Mutations of a minibinder against an AraC-like protein from Advenella incenata

The target is an AraC-like DNA-binding protein from Advenella incenata, or possibly one domain of it. Its site spans helices and adjoining loops, where leucines and aromatic residues lie among polar and acidic side chains.

Target sequence: MFRSGSEADADSTGFTNGVNPSDHCLAGRVPNKQRQARHKLYTDITLWLYLNFGEASLTGTKVAQQFHISVRTLHKLFHEFNDSATFASFLNDIRMRNARNMLRDSLLGHLSVGDIGWLCGFSDSAHFGKVFKKYHSITPGQMRNRAHGDDEPEASC

Starting binder, 92 residues: MIFAQAYELLRAFVAYQAKQVSKSKLSEKDKKEARKKIKKAEEYLEEMKKLAFELNKAEGKGAEKIEKKLKATIAKIEGLMDEVAKILAKAQ

Predicted structure:
Amino acid sequence: MFRSGSEADADSTGFTNGVNPSDHCLAGRVPNKQRQARHKLYTDITLWLYLNFGEASLTGTKVAQQFHISVRTLHKLFHEFNDSATFASFLNDIRMRNARNMLRDSLLGHLSVGDIGWLCGFSDSAHFGKVFKKYHSITPGQMRNRAHGDDEPEASC
Amino acid sequence: MIFAQAYELLRAFVAYQAKQVSKSKLSEKDKKEARKKIKKAEEYLEEMKKLAFELNKAEGKGAEKIEKKLKATIAKIEGLMDEVAKILAKAQ
């Protein structure tokens, strides 16, 4: 199968030229090695984020440096392969899901809400609490109390 | 990613043990011994993270070799956690 550019001839590109779906990016072209390489890079980046979300200084710049790409390229990969999430929102989602799991684990009951925030990459426990509540609709302390009972009085809000 | 969740739970458990050691009534000698083992467990956690990443990029016998090393690394972490638990038991 092929969808590459010269098959329509220049004269017959009445289907639209630079935006011609049958000629280029929108035409359902046969996946090429460049797109497959970009998809693998995107997949490697997301895997790395699942393993490294706990680093507090993890920015798009650091991730781009880790993979030897520009920040612009990083954002383009997310736009191309995950149009429901930006890089920032994807990282936040990973952090919020793991924070929930840690708060619900009774064996981690001796770790404060702030400790769990720190494990999830937050250097500011008040900021962690605000982001958590926005994402999960309840505070970290409320999440813990619903899972274990009230072991942590700081969970009043 | 089957090992990412295991990594995060082990990382949290090691952090939990570190807090238990600090709050314990253990002697300073025993606290120092426990902290040394915790530091070693943290080093193996970094190795586990790297192996988990590489496992997802490997195929065939390469993947089997990495997975075997990853499971051995997990066993080392769990052994160190058991040693810390034994030290903590001295405090009741």
């Amino acid at each position: 199968m092929f969808r590459s550019g010269s098959e329509a001839d220049a004269d017959s590109t009445g289907f639209t030229n630079g935006v011609n779906p049958s000629d280029h990016c929108l035409a359902g072209r046969v996946p090429n090695k460049q797109r497959q390489a970009r998809h693998k890079l995107y997949t490697d980046i997301t895997l790395w984020l699942y393993l490294n979300f706990g680093e507090a200084s993890l920015t798009g710049t650091k991730v781009a440096q880790q993979f030897h790409i520009s920040v612009r390229t990083l954002h383009k990969l997310f736009h191309e392969f995950n149009d429901s999430a930006t890089f920032a929102s994807f990282l936040n989602d990973i952090r919020m899901r793991n924070a929930r799991n840690m708060l619900r684990d009774s064996l981690l009951g001796h770790l404060s809400v702030g400790d769990i925030g720190w494990l999830c990459g937050f250097s500011d426990s008040a900021h962690f609490g605000k982001v958590f509540k926005k994402y999960h609709s309840i505070t970290p302390g409320q999440m813990r109390n619903r899972a274990h009972g009230d072991d942590e009085p700081e969970a009043s809000c | 990613m089957i090992f990412a969740q295991a990594y995060e739970l082990l990382r949290a458990f090691v952090a939990y043990q570190a807090k238990q050691v600090s709050k314990s009534k253990l002697s300073e000698k025993d606290k120092k011994e426990a902290r040394k083992k915790i530091k070693k467990a943290e080093e193996y956690l970094e190795e586990m993270k790297k192996l988990a990443f590489e496992l997802n990029k490997a195929e065939g016998k390469g993947a089997e070799k990495i997975e075997k090393k990853l499971k051995a690394t997990i066993a080392k972490i769990e052994g160190l956690m058991d040693e810390v638990a034994k030290i903590l038991a001295k405090a009741q």

All structures and outcomes here are computed predictions, untested by experiment.

1. With glutamate in place of Gln5, phenylalanine in place of Tyr16 and histidine in place of Phe53, the binder's predicted affinity deteriorates sharply. On helix 2, Phe53 lies against target Leu47, Trp48 and Leu51, whereas the more polar histidine meets only target Asp44. Position 5 makes no lasting contact and position 16 keeps its partners, so lost hydrophobic packing at 53 is the likeliest cause, though not an isolated one. The starting design remains the running best.

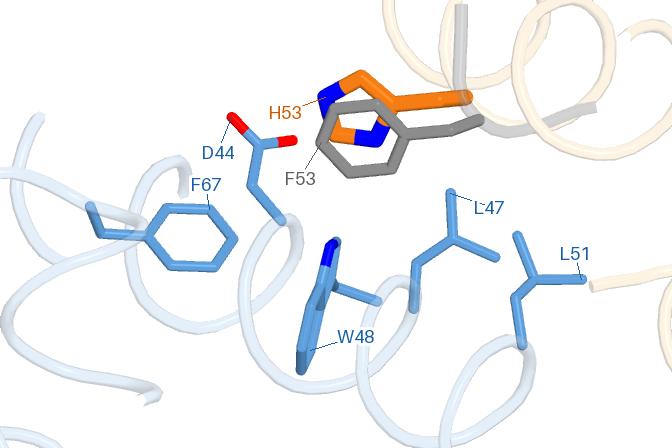
Histidine (orange) in place of binder Phe53 (gray), with target Asp44, Leu47, Trp48 and Leu51 (blue). Only one of the repeated predictions is pictured each time, with dashes for its possible hydrogen bonds; the text goes by what most predictions agree on, which may be fewer bonds.

2. Benchmarked against the running best, the mutant with glutamine in place of Glu8 and arginine in place of Lys57 ranks higher for predicted binding. On helix 1, Gln8 stays against target Phe53 and adds hydrogen bonds to the backbone of target Tyr50 and Leu51; an amide can donate such bonds, unlike a carboxylate. Arg57 forms a salt bridge with target Asp44, which the lysine only grazes. Either mutation may be responsible, and both are carried forward.

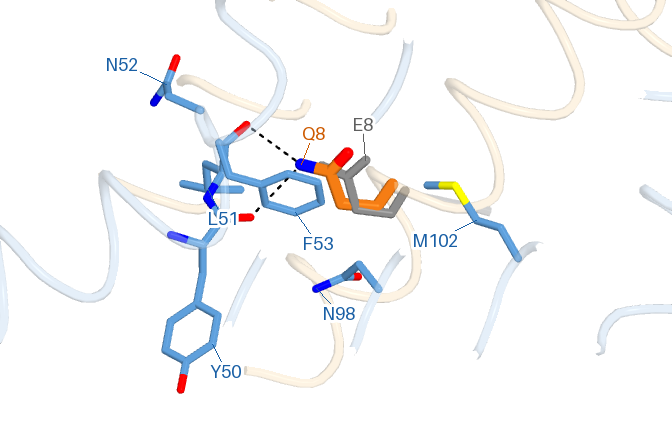
Glutamine in place of binder Glu8, with target Tyr50, Leu51 and Phe53.

3. Glycine in place of Tyr7, arginine in place of Lys49 and aspartate in place of Ala52 are together predicted to be strongly unfavorable. All the original residues touch target Leu51, and the mutant cannot be placed reliably. Losing a ring, loosening helix 1 with glycine or setting a charge beside that leucine could each contribute.

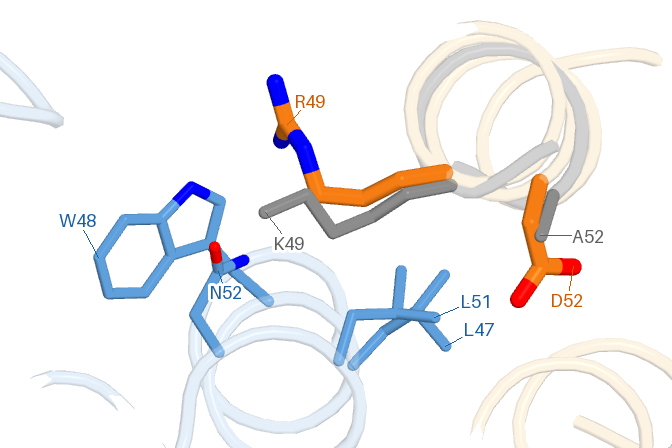
Arginine and aspartate in place of binder Lys49 and Ala52, overlaid on the earlier pose, with target Leu51 and Asn52.

4. Aspartate in place of Ala12 is a heavy loser for predicted binding. The alanine's methyl group sits against target Met102 and Leu108, and the mutant has no dependable bound arrangement. This nonpolar spot probably cannot accommodate a larger, charged group.

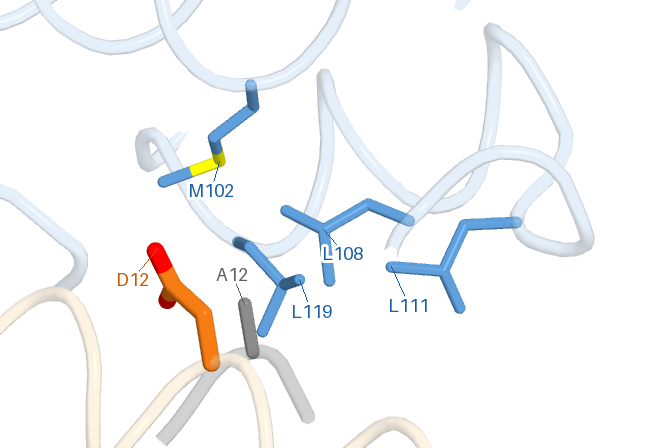
Aspartate in place of binder Ala12, with target Met102 and Leu108.

5. With leucine in place of Gln8, glutamine in place of Arg11 and glutamate in place of Tyr16, binding is expected to deteriorate greatly. Leucine cannot make Gln8's side-chain hydrogen bonds. Arg11's bond to the backbone of target Leu119 and Tyr16's contact with target His110 and Leu111 are also at risk, but the mutant's placement is too uncertain to show what is lost.

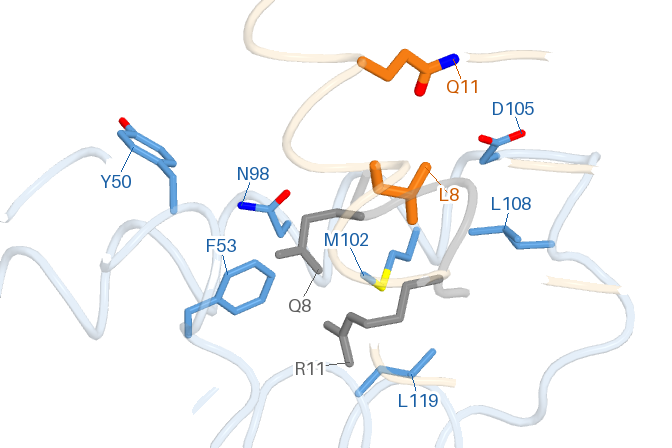
Leucine and glutamine in place of binder Gln8 and Arg11, with target Tyr50, Phe53 and Leu119.

6. Histidine in place of Arg57 ranks about level with the running best for predicted binding. The salt bridge to target Asp44 gives way to a hydrogen bond and close contact with the same residue, which may compensate. Arg57 is retained.

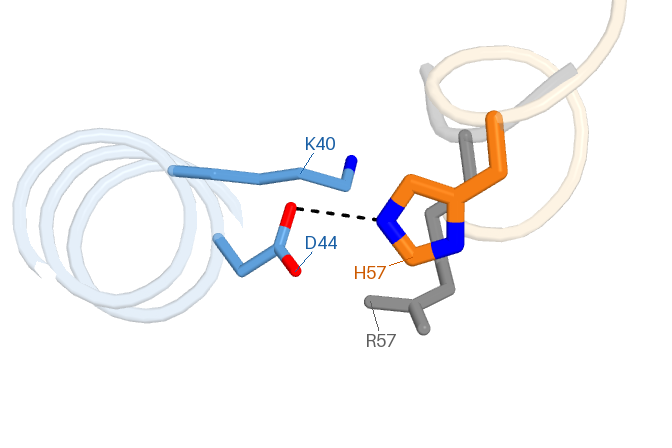
Histidine in place of binder Arg57, with target Lys40 and Asp44.

7. Methionine in place of binder Phe53 is computed to be favorable. It keeps the ring's contacts with target Asp44, Leu47, Trp48 and Leu51, losing that with target Phe67. The contacts alone do not explain the gain, though a flexible nonpolar chain may fit this surface more comfortably. This mutant becomes the running best.

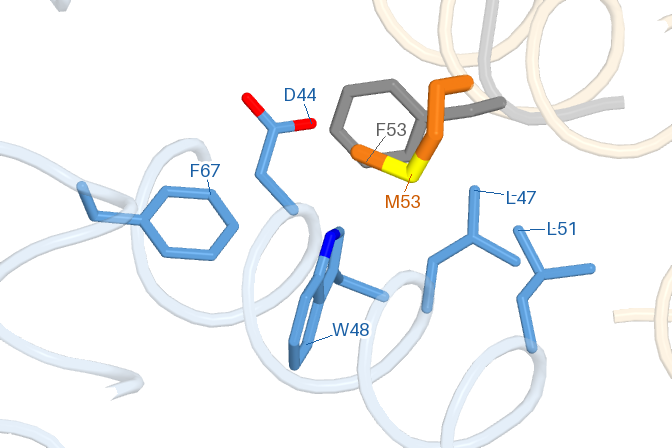
Methionine in place of binder Phe53, with target Leu47, Trp48, Leu51 and Phe67.

8. Glutamate in place of Ala52 loses by a wide margin in predicted binding. The longer side chain reaches target Leu47 as well as Leu51, while binder Ala4 loses touch with Leu51. Stripping water from a carboxylate between leucines probably costs more than the added contact returns.

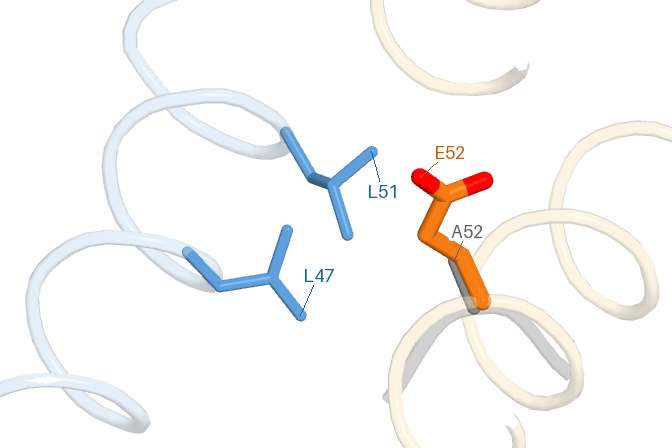
Glutamate in place of binder Ala52, with target Leu47 and Leu51.

9. With histidine in place of Met1, asparagine in place of Tyr16 and glutamine in place of Asn56, predicted binding improves. His1 adds target Thr46 to the methionine's partners, Leu47 and Tyr50. Asn16 keeps the tyrosine's contacts, touches target Leu108 and hydrogen-bonds to the target's loop backbone at Leu107 and His110. Gln56, a methylene longer than asparagine, preserves a hydrogen bond to target Asp44 and adds one to the backbone of target Thr43. Their contributions cannot be separated, and all three are carried forward.

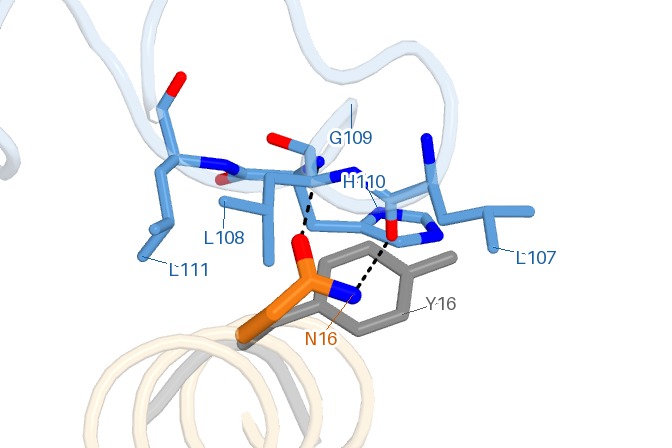
Asparagine in place of binder Tyr16, with target Leu107, Leu108, His110 and Leu111.

10. Against the running best, threonine in place of His1 ranks about equally for modelled binding. It touches target Leu47 but gives up Thr46 and Tyr50, suggesting that these contacts at the binder's tip matter little. His1 stays.

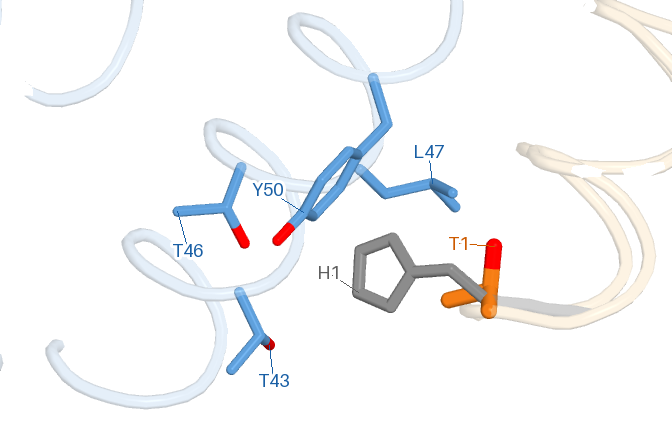
Threonine in place of binder His1, with target Thr46, Leu47 and Tyr50.

11. Serine in place of His1 has essentially no predicted effect. Serine makes no persistent contact with the target, so the histidine's contacts appear dispensable, and the gain in mutant 9 more plausibly arises at position 16, 56 or both. The running best is unchanged.

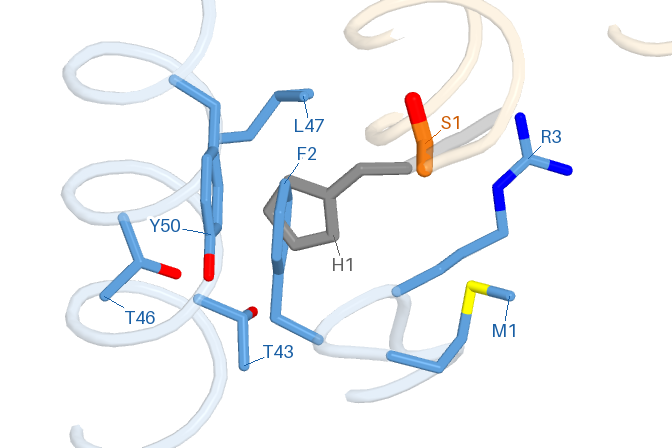
Serine in place of binder His1, with target Thr46, Leu47 and Tyr50.

12. The combination of serine in place of His1, lysine in place of Met53 and glutamate in place of Gln56 is a heavy loser for computed binding. Of the methionine's partners, Lys53 keeps only target Leu51. Glu56 loses the hydrogen bonds to target Thr43 and Asp44 and may be repelled by the latter. Since serine alone is tolerated, suspicion falls on the two new charges.

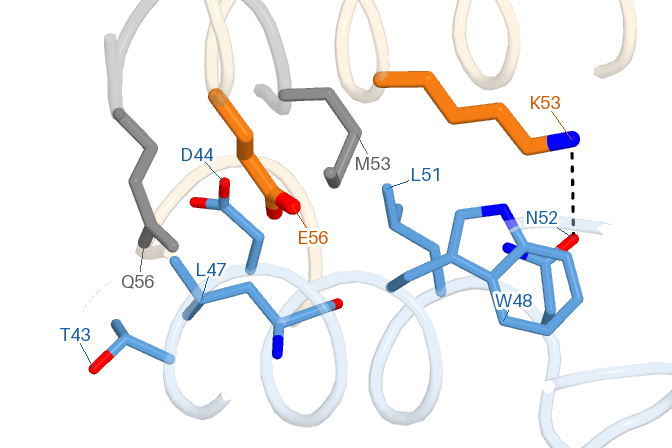
Lysine and glutamate in place of binder Met53 and Gln56, with target Thr43, Asp44, Leu47 and Leu51.

13. With isoleucine in place of Gln8, glutamine in place of Asn16 and valine in place of Met53, predicted binding deteriorates steeply. No trustworthy complex emerges, so explanations are tentative. Isoleucine lacks the amide that bonds to the target backbone, glutamine may overshoot the loop that Asn16 fits, and valine has less reach than methionine toward target Trp48.

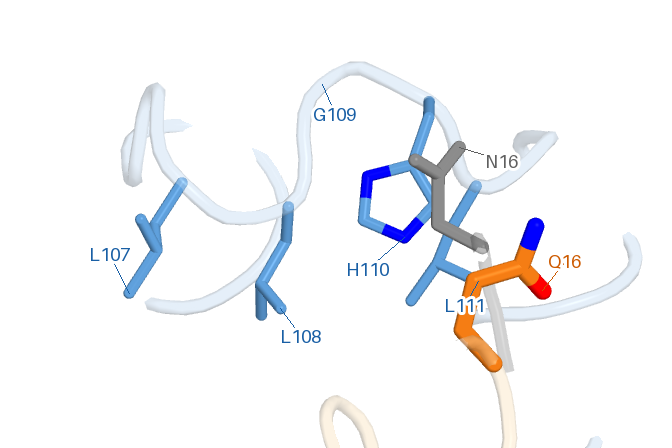
Glutamine in place of binder Asn16, with target Leu107, His110 and Leu111.

14. The mutant with histidine in place of Tyr7 and asparagine in place of Gln8 ranks alongside the running best for predicted binding. His7 still offers a ring to target Leu51. Asn8 loses the bond to that residue's backbone but keeps the bond to target Tyr50 and contact with target Phe53, which apparently suffices. Neither mutation is kept.

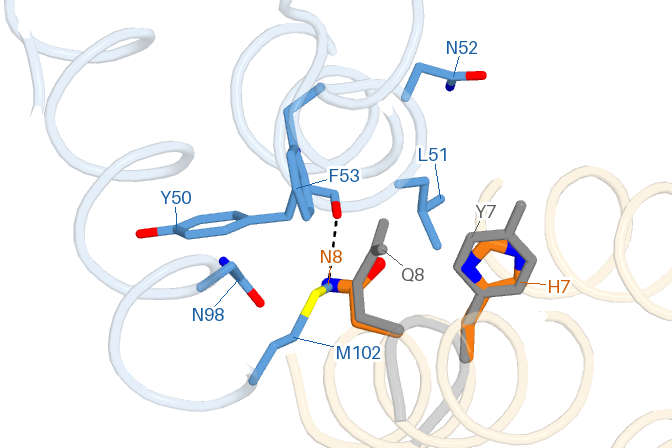
Histidine and asparagine in place of binder Tyr7 and Gln8, with target Tyr50, Leu51 and Phe53.

15. Lysine in place of Ala18 together with asparagine in place of Gln56 has no appreciable computed effect and is not adopted. Position 18 has no stable target contact either way. Asn56 still engages target Asp44 and Leu47 but misses the Thr43 backbone, hinting that this bond is optional.

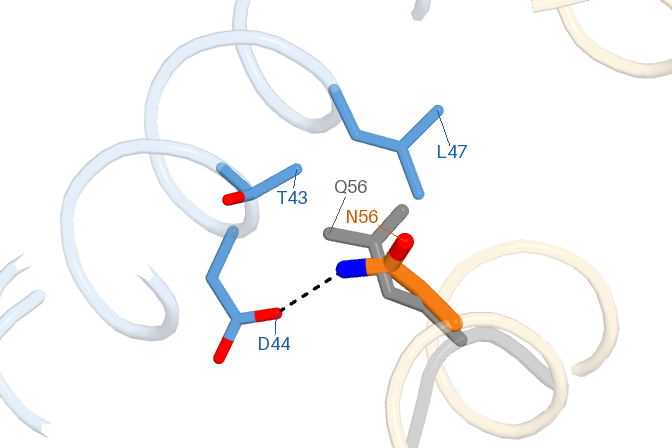
Asparagine in place of binder Gln56, with target Thr43, Asp44 and Leu47.

16. Aspartate in place of Lys49 loses badly in predicted binding. The lysine lies along target Leu51 and hydrogen-bonds to target Asn52, whereas the mutant has no well-defined placement. Aspartate is probably too short to do the same, and may be repelled by target Glu55, the lysine's salt-bridge partner in the starting design.

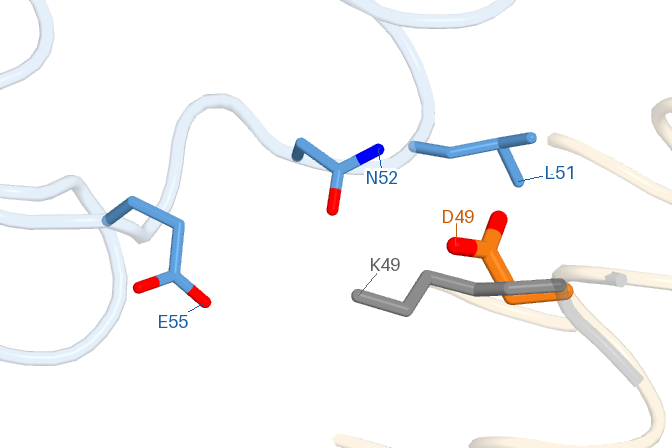
Aspartate in place of binder Lys49, overlaid on the earlier pose, with target Leu51, Asn52 and Glu55.

17. With glutamine in place of Glu78 and alanine in place of Lys86, binding is expected to persist about unchanged. Both positions lie on helix 3, without sustained target contact before or after. Neither mutation is retained.

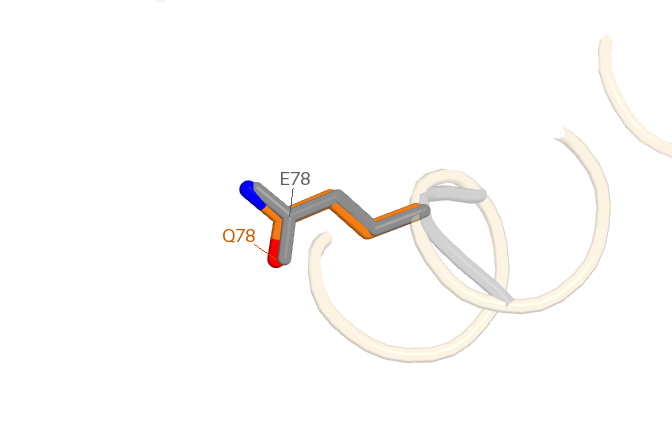
Glutamine in place of binder Glu78, with no target residue near enough to draw.

18. The mutant with lysine in place of Phe13, arginine in place of Gln20 and valine in place of Ala52 ranks about equally with the running best for predicted binding. Phe13 rests on target Leu107 and Leu108, while lysine merely brushes Leu108; position 20 stays against target His110. Val52 reaches target Leu47 and Leu51, as glutamate does in mutant 8, but carries no charge. Gains and losses may cancel, and the mutant is set aside.

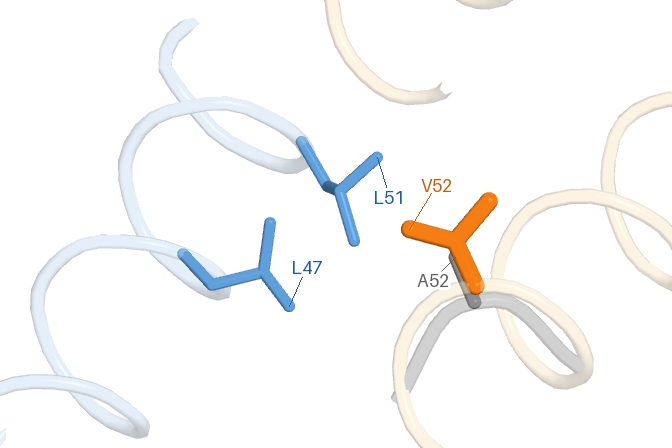
Valine in place of binder Ala52, with target Leu47 and Leu51.

The best design overall is mutant 9, which ranks far above the start for predicted binding and has a confidently modelled interface. Its new residues are His1, Gln8, Asn16, Met53, Gln56 and Arg57.

Final sequence: HIFAQAYQLLRAFVANQAKQVSKSKLSEKDKKEARKKIKKAEEYLEEMKKLAMELQRAEGKGAEKIEKKLKATIAKIEGLMDEVAKILAKAQ

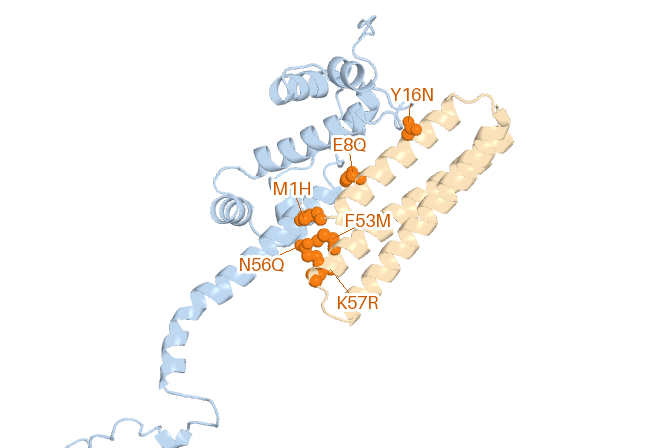
The final complex, with the target pale blue, the binder pale orange and side chains that differ from the start as orange spheres.

The predictions favor a binder that covers the target's leucines with nonpolar groups and offers hydrogen bonds around them. On binder helix 2, facing target Leu47, Trp48 and Leu51, this means methionine at 53, the only improvement shown in isolation, and a small nonpolar residue at 52. These are flanked by lysine at 49 and an amide at 56, which bond to target Asn52 and Asp44 respectively. On helix 1, the predictions favor alanine at 12 and, on the evidence of combined mutations, an amide at 8 and asparagine at 16 to engage the target backbone.

Binder position 1 is permissive, and 57, which has no steady contact in the final complex, accepts arginine or histidine. The changes most clearly disfavored are acidic side chains at binder positions 12, 49 and 52. Polar residues at 53, aliphatic residues at 8 and glutamate at 56 also appear only in mutants with much weaker predicted binding, though always alongside other mutations.